# Designing an antibody Fv against a cupin domain protein

The target is a cupin type-1 domain-containing protein from Cyanobacteriota.

Target sequence: MITQANGVEIKNLKQFKSEQLFGASITRLLESGQLPSVGFDHVRIPKGSALQPHVHKVAESFIYVLQGTAIVTLDSKNYLVAVGDTIYIPPGTSHGFSTANEDVILLSVQSPPIYPENSAADIKFKKGHNPLLSKT

Starting Fv, numbered sequentially along each chain: VH: QVQLVQSGAEVKKPGASVKVSCKASGYTFTNYAINWVRQAPGQGLEWMGWIFPDYGYTDYAQKVQGRVTMTADTSTSTAYMDLRSLRSDDTAVYYCARTERLSDDDFKVVWGQGTTVTVSS VL: DIVMTQTPLSLSVTPGQPASISCKSSQSLLLSDGISMLYWYLQKPGQPPQLLIYEASDRVSGVPDRFSGSGSGTDFTLKISRVEAEDVGIYYCMQGLRSRQTFGQGTKVEIK

Predicted complex (target, then binder):
């Protein structure tokens, strides 16, 4: 349900279009022209899956773990993250996530946006590793 | 060099449990998952699960979910696979394994020597 | 779980002749970068499995170039251009896309 009053919008996640990318369901929560300096994404990683390791060349990111527990791989080092944890990722830092017996939900804030309107996405993948098979 | 050395053969009765060990050396044990794979006589390979040792973070194959527990002792660099409520069809060679990527173009898997578990009445 | 189906299950080859093994997955193994998470193992008699091919087509260091992997998505092939006596064993494909990894049934390769 969308409600507008004096430019205010209230939307539910169900009203957005999700894309299947990199082993996850990614939903871009900001529409064109809203907060043009940032990206804001809802990321669902299914249980027993992985968000493929990748790098943002220009963007820096803050990630908040909204649900679940995962291994985050940052420049080939693994860390356990859980609900309430935040992860700051500077430009150029490789990052990916691995899940086991539960879905993991992340909220990702980036500056500048990873998905700009008029250019290619700011994403470069590390060669196709499954993080659950061990990464170096 | 990376090595995985497993405990010796086991003979068990149905309903018992078995705990197989896998001692790792030659790398930082806590940075890599250990996978467990088994092979029944004359049968193919069956993945059982993995563990990230430092955190006890695990996933298991559906067929053994509820009967298997994988643990790790970081002080001895040893992973363990504990399989409970054994049945005759759990008779197999049990392997531990770890992947190793030295570069984008240099990927390999290191296997333990295998542990034979026989479940018979 | 993703089901991996190999054909044939058994193969007798005259030394020096080619061999070909097919592997099909019940779901696509593609990542967004176009890499397929498909792996080929050889298990020689009395030995643990050894990895030959990773990510569908990349040979592990030290694996002879007579071994080649091809395919993408759901259909994959391992070829041995000239089978040698040391190539005897059981070949398995495996998917590594999901945490719950799964193997094909195996293809036993023998020398005539």
């Amino acid at each position: 349900m969308i409600t507008q009053a004096n430019g205010v919008e209230i939307k539910n996640l169900k009203q957005f279009k999700s894309e299947q990318l990199f082993g996850a369901s990614i939903t871009r929560l900001l529409e064109s022209g809203q907060l043009p300096s940032v990206g804001f994404d809802h990321v669902r990683i299914p249980k027993g899956s992985a968000l493929q390791p990748h790098v943002h060349k220009v963007a820096e990111s803050f990630i908040y773990v909204l649900q679940g527990t995962a291994i985050v791989t940052l420049d080939s080092k693994n860390y356990l993250v859980a609900v309430g944890d935040t992860i700051y990722i500077p430009p150029g830092t490789s990052h990916g996530f691995s899940t086991a017996n539960e879905d993991v939900i992340l909220l990702s804030v980036q500056s500048p946006p990873i998905y700009p309107e008029n250019s290619a996405a700011d994403i470069k993948f590390k060669k196709g590793h499954n993080p659950l098979l061990s990464k170096t | 060099q990376v090595q995985l050395v497993q405990s010796g053969a086991e003979v068990k009765k149905p309903g018992a449990s078995v705990k197989v060990s896998c001692k790792a050396s030659g790398y930082t044990f806590t940075n890599y998952a250990i996978n467990w794979v088994r092979q029944a006589p004359g049968q193919g390979l069956e993945w059982m699960g993995w563990i990230f040792p430092d955190y006890g973070y695990t996933d298991y194959a559906q067929k053994v979910q509820g009967r298997v527990t994988m643990t790790a002792d970081t002080s001895t660099s040893t992973a363990y696979m504990d399989l409970r409520s054994l049945r005759s069809d759990d008779t197999a060679v049990y392997y531990c394994a770890r992947t190793e990527r030295l570069s984008d173009d240099d990927f390999k898997v290191v296997w333990g020597q295998g542990t034979t578990v026989t479940v018979s009445s | 779980d993703i089901v991996m189906t190999q054909t044939p299950l058994s193969l007798s080859v005259t030394p020096g002749q080619p061999a070909s093994i097919s592997c099909k997955s019940s779901q696509s193994l593609l990542l967004s970068d176009g890499i397929s998470m498909l792996y080929w193992y050889l298990q020689k008699p009395g030995q643990p499995p050894q990895l030959l091919i990773y990510e569908a087509s990349d040979r592990v260091s030290g694996v002879p170039d007579r071994f080649s992997g091809s395919g993408s998505g759901t259909d994959f092939t391992l070829k041995i251009s000239r089978v040698e006596a040391e190539d005897v064993g059981i070949y398995y494909c495996m998917q590594g896309l999901r945490s719950r990894q799964t193997f094909g049934q195996g293809t036993k390769v023998e020398i005539k």

All structures and binding effects described here are computed predictions rather than measurements.

## Trial 1: Heavy position 57

Consider Y to F at position 57 of the heavy chain, in CDR-H2. It is predicted to help binding. Heavy Y57 rests against target T69, A70, I71, L80 and A100, and its hydroxyl forms hydrogen bonds to the backbone of T69 and A100. Phenylalanine keeps the packing but gives up those bonds. Elsewhere, heavy R101 loses a hydrogen bond to target H129.

A hydroxyl must shed water to enter an interface, and on this largely nonpolar patch its bonds may not repay that cost. The heavy F57 design becomes the reference, the running best on which the next mutation is made.

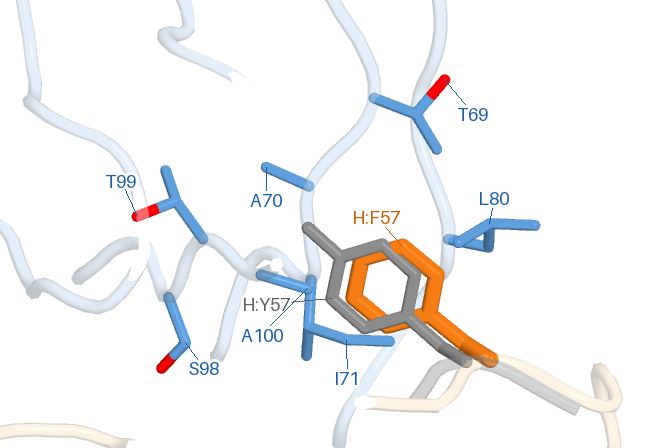
Y to F at heavy position 57, with the old side chain gray, the new one orange, and target residues including T69, I71, L80 and A100 blue. Dashes in these pictures mark polar contacts in a single prediction; only those that persist from model to model count as bonds in the text.

## Trial 2: Heavy position 35

Our model estimates that N to W at position 35 of the heavy chain greatly diminishes binding. Heavy N35, in CDR-H1, has no lasting contact with the target, yet with tryptophan there the complex cannot be modelled reliably. The contacts do not explain this, although the large ring may crowd neighbouring antibody loops. The reference keeps N35.

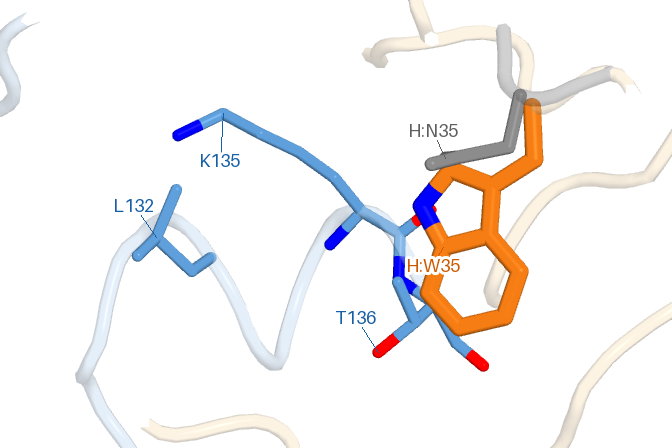
N to W at heavy position 35, overlaid on the reference pose with target L132, K135 and T136.

## Trial 3: Light position 99

The model suggests that S to N at position 99 of the light chain leaves affinity higher than before. Light S99, in CDR-L3, touches target G48, and their backbones share a hydrogen bond. Asparagine preserves that bond, shifts its packing to target S49 and adds a hydrogen bond to the S49 backbone. Its longer amide side chain plausibly reaches partners that serine cannot.

Other changes may contribute: heavy Y55 now touches target I71, light L31 meets target F125, and light E55 meets target K127, while light S32 loses its bond to the backbone of target F22. Light N99 is carried forward.

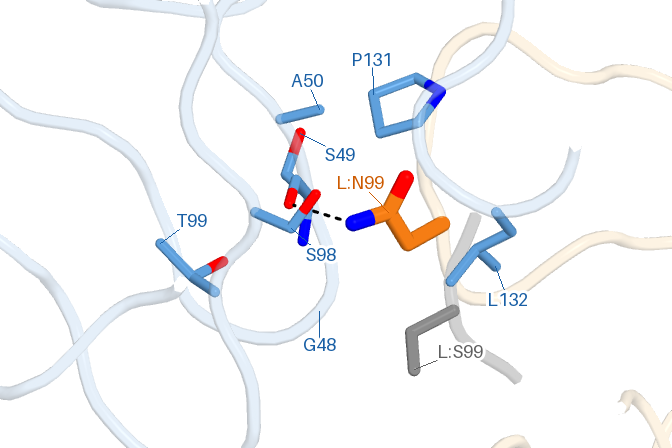
S to N at light position 99, near target G48, S49, A50 and S98.

## Trial 4: Heavy position 57

Now take F to Y at position 57 of the heavy chain. It is predicted to hurt binding. Tyrosine restores the hydrogen bonds to the backbone of target T69 and A100, with the same packing partners as phenylalanine. This agrees with trial 1, now with light N99 present: a hydrogen bond can form without being a net benefit. The reference retains F57.

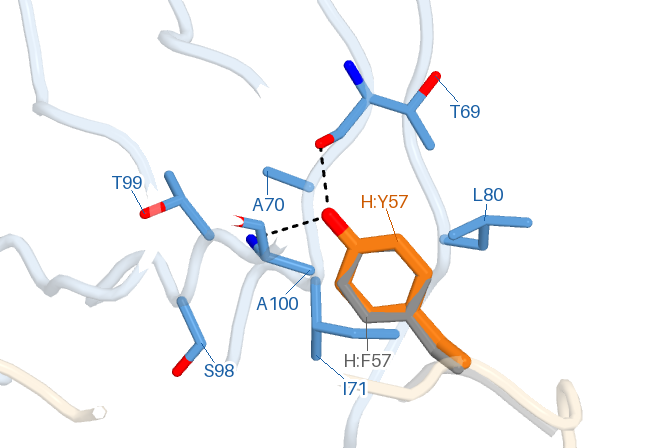
F to Y at heavy position 57, beside target T69, A70, I71, L80 and A100.

## Trial 5: Heavy position 52

By our model's estimate, F to E at position 52 of the heavy chain boosts binding. Heavy F52, in CDR-H2, lies against target I71 and N78, whereas glutamate forms a hydrogen bond to N78. Light E55 also gains contact with target G128.

A carboxylate is a good acceptor for an asparagine amide, so this spot may suit a polar group better than the patch under heavy F57 does. Heavy E52 joins the reference.

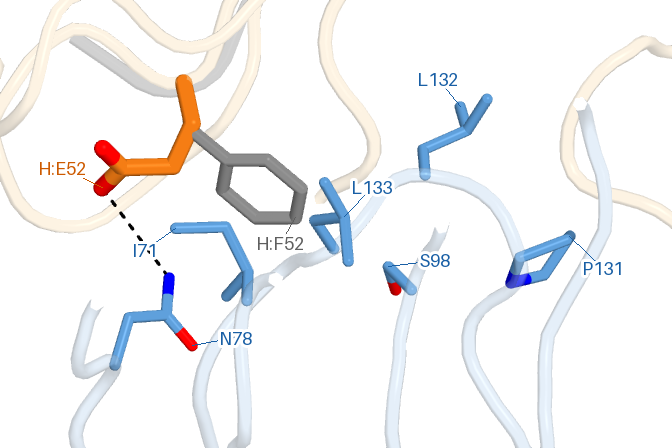
F to E at heavy position 52, with target I71, N78 and their surroundings.

## Trial 6: Light position 99

The model suggests that N to V at position 99 of the light chain leaves affinity far lower than before. In the current reference, light N99 keeps its backbone bond to target G48, and its side chain forms a hydrogen bond to target S98. The valine variant yields no dependable bound structure. Valine's side chain cannot form hydrogen bonds, and its branching near the backbone may also strain the loop. The mutation is discarded.

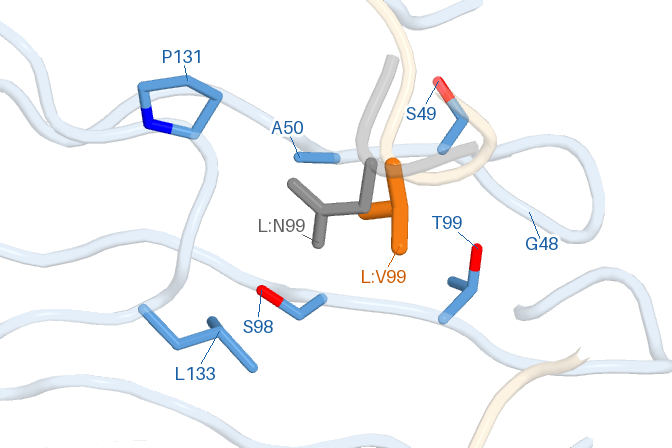
N to V at light position 99, overlaid on the reference pose near target G48, S49 and S98.

## Trial 7: Heavy position 32

Consider Y to R at position 32 of the heavy chain, in CDR-H1. It is expected to help binding. Heavy Y32 touches target S134 and K135, while arginine lies against T136, the last residue of the target sequence. Heavy A33 gains contact with target K135, heavy R101 meets target H129, and heavy T99 forms a hydrogen bond to the backbone of target L132. In exchange, heavy F107 leaves target H129, and light E55 loses both its contact with target G128 and its bond to the H129 backbone.

A flexible, positive side chain may suit the end of the target chain, but no salt bridge appears there, and the benefit could come from the wider rearrangement. Heavy R32 is carried forward.

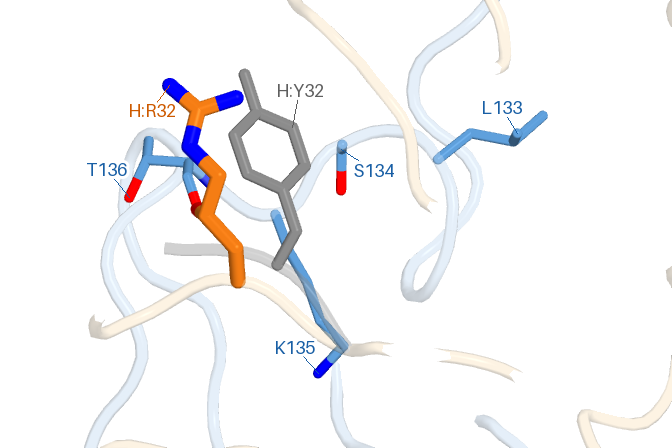
Y to R at heavy position 32, beside target L133, S134, K135 and T136.

## Trial 8: Heavy position 33

Our model estimates that A to Y at position 33 of the heavy chain sharply diminishes binding. The methyl group of heavy A33, in CDR-H1, sits against target K135. With tyrosine, the antibody's placement on the target becomes uncertain. Since alanine already reaches the target, there is probably little room for an aromatic ring. The reference keeps A33.

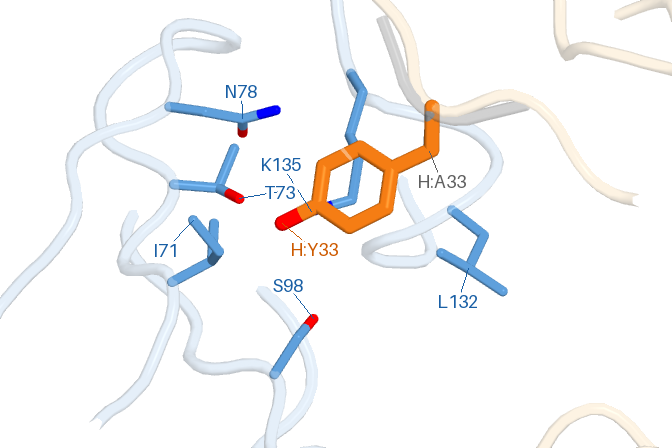
A to Y at heavy position 33, overlaid on the reference pose near target I71, N78, L132 and K135.

## Trial 9: Light position 35

The model suggests that I to Y at position 35 of the light chain leaves affinity about where it was. At this CDR-L1 position, both side chains rest on target F125 and K127. Light M37 trades contact with target N130 for Q52 and F125, and light E55 also reaches F125. Meanwhile, hydrogen bonds disappear between heavy T99 and the target L132 backbone, and between light N99 and target S98. The gains and losses appear to balance, and I35 stays in the reference.

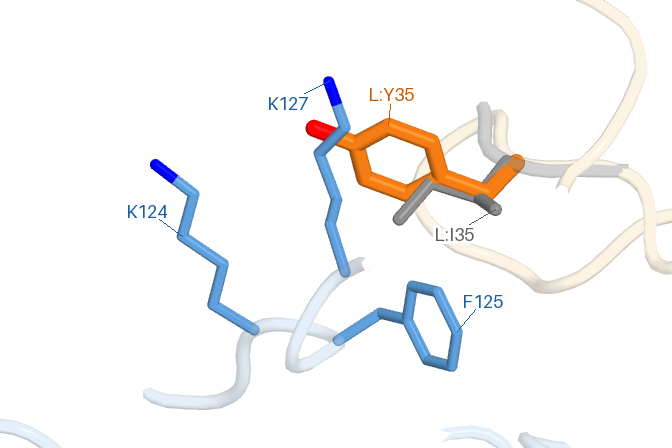
I to Y at light position 35, beside target K124, F125 and K127.

## Trial 10: Light position 99

Now take N to S at position 99 of the light chain. It is predicted to hurt binding severely. Light N99 bonds to target S98 and the G48 backbone and touches S49, but with serine no reliable complex emerges.

Serine was present in the starting design, so the size of this loss is not explained by the contacts alone. Heavy E52 and R32 have arrived since trial 3, and the interface may now depend more on asparagine. The reference retains N99.

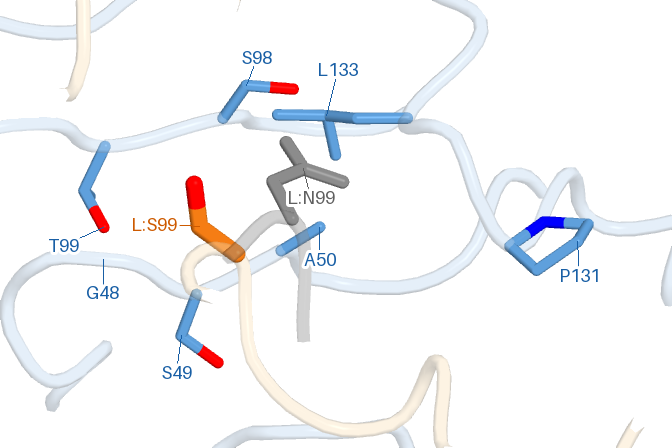
N to S at light position 99, near target G48, S49 and S98.

## Trial 11: Light position 96

By our model's estimate, G to E at position 96 of the light chain greatly diminishes binding. Light G96, in CDR-L3, forms a hydrogen bond to target Q52 through its backbone. The glutamate variant has no well-defined binding geometry. Glycine fits tight spaces and unusual backbone angles, so a charged side chain may crowd or reshape this loop. The reference keeps G96.

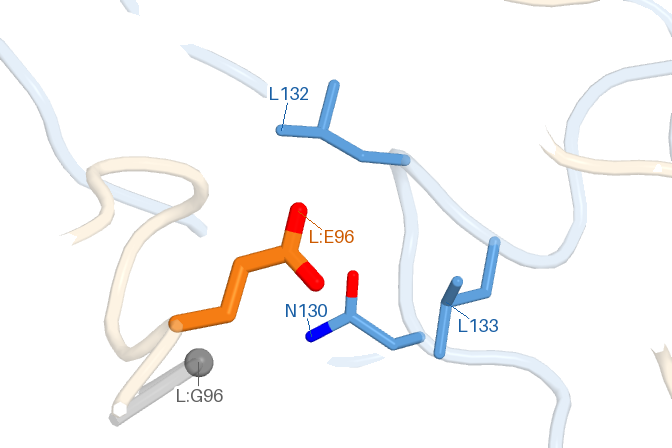
G to E at light position 96, overlaid on the reference pose with target N130, L132 and L133.

## Trial 12: Light position 99

The model suggests that N to G at position 99 of the light chain leaves affinity much lower than before. Glycine removes the side chain that touches target S49 and bonds to target S98, and the bound arrangement becomes uncertain. The backbone could in principle still pair with target G48, but a more flexible loop may hold that geometry poorly. The reference is unchanged.

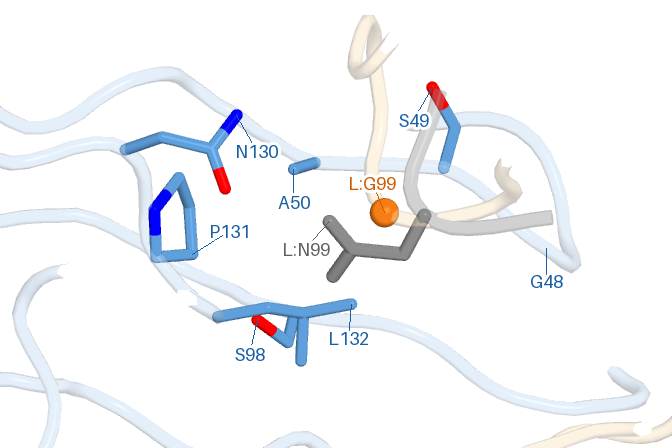
N to G at light position 99, overlaid on the reference pose near target G48, S49, A50 and S98.

## Trial 13: Light position 99

Consider N to W at position 99 of the light chain. It is expected to hurt binding badly. Asparagine fits among target G48, S49 and S98, whereas the tryptophan variant cannot be placed with any assurance. Taken with valine, serine and glycine, this suggests that the site needs asparagine's particular combination of moderate reach and polarity. Light N99 stays.

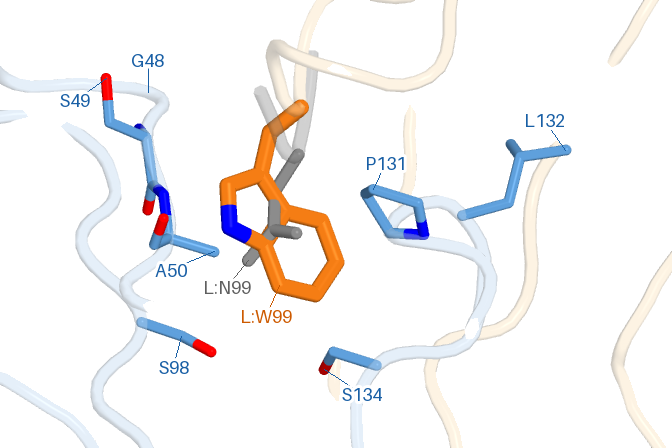
N to W at light position 99, near target G48, S49, S98 and P131.

## Trial 14: Light position 98

Our model estimates that R to Y at position 98 of the light chain strongly diminishes binding. Light R98, in CDR-L3, leans on target S49, and the tyrosine variant gives no trustworthy complex. That contact hardly explains so large an effect, though a rigid ring might disturb the neighbouring backbone bonds to the target. The reference keeps R98.

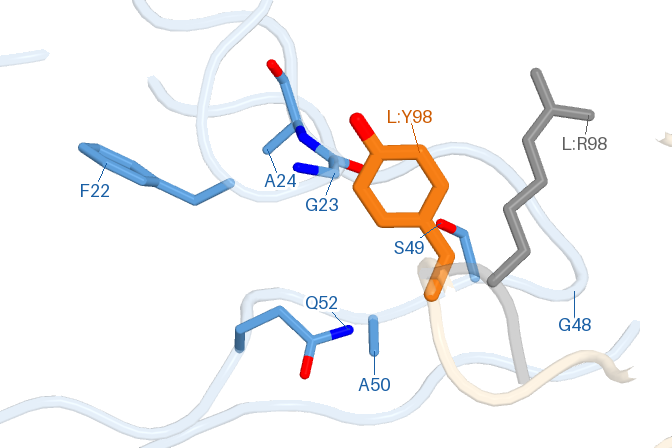
R to Y at light position 98, overlaid on the reference pose near target F22, G48, S49 and Q52.

## The resulting design

The best design is the one from trial 7, which is predicted to bind far better than the start and has a confidently modelled interface. Its heavy chain carries Y to R at position 32, F to E at position 52 and Y to F at position 57. Its light chain carries S to N at position 99.

Final sequence: VH: QVQLVQSGAEVKKPGASVKVSCKASGYTFTNRAINWVRQAPGQGLEWMGWIEPDYGFTDYAQKVQGRVTMTADTSTSTAYMDLRSLRSDDTAVYYCARTERLSDDDFKVVWGQGTTVTVSS VL: DIVMTQTPLSLSVTPGQPASISCKSSQSLLLSDGISMLYWYLQKPGQPPQLLIYEASDRVSGVPDRFSGSGSGTDFTLKISRVEAEDVGIYYCMQGLRNRQTFGQGTKVEIK

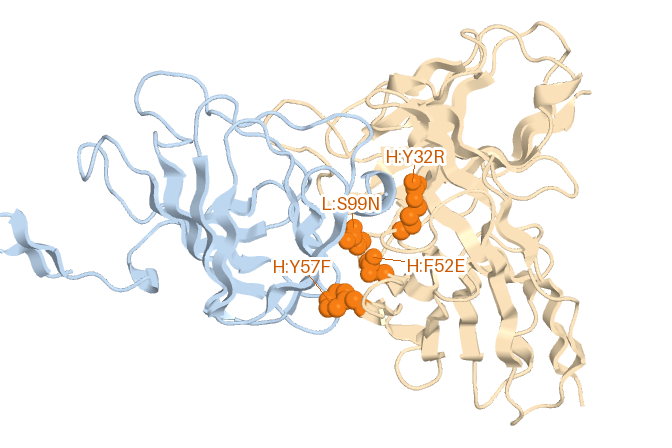
The whole final complex, with the target pale blue, the binder pale orange and the side chains that differ from the start as orange spheres.

## What this target wants from a binder

On the heavy chain, the predictions favor an aromatic ring without a hydroxyl at position 57, covering the target patch around I71, L80 and A100. They also favor glutamate at 52 as a partner for target N78, arginine at 32 beside target T136, and a small residue at 33 against target K135.

On the light chain, they favor asparagine at 99 near target G48, S49 and S98, within a loop that keeps G96 and R98 and bonds through its backbone to target Q52 and G48. Light position 35 accepts isoleucine or tyrosine against target F125 and K127. The final model also pairs light E55 and D58 with target K127, and heavy D104 with target K126, although no trial mutates these salt bridges.

The predictions disfavor bulky aromatics at heavy 33 and 35, glutamate at light 96, tyrosine at light 98 and every tested replacement for light N99, all by a large margin. Tyrosine at heavy 57 is also best avoided, despite the hydrogen bonds it offers.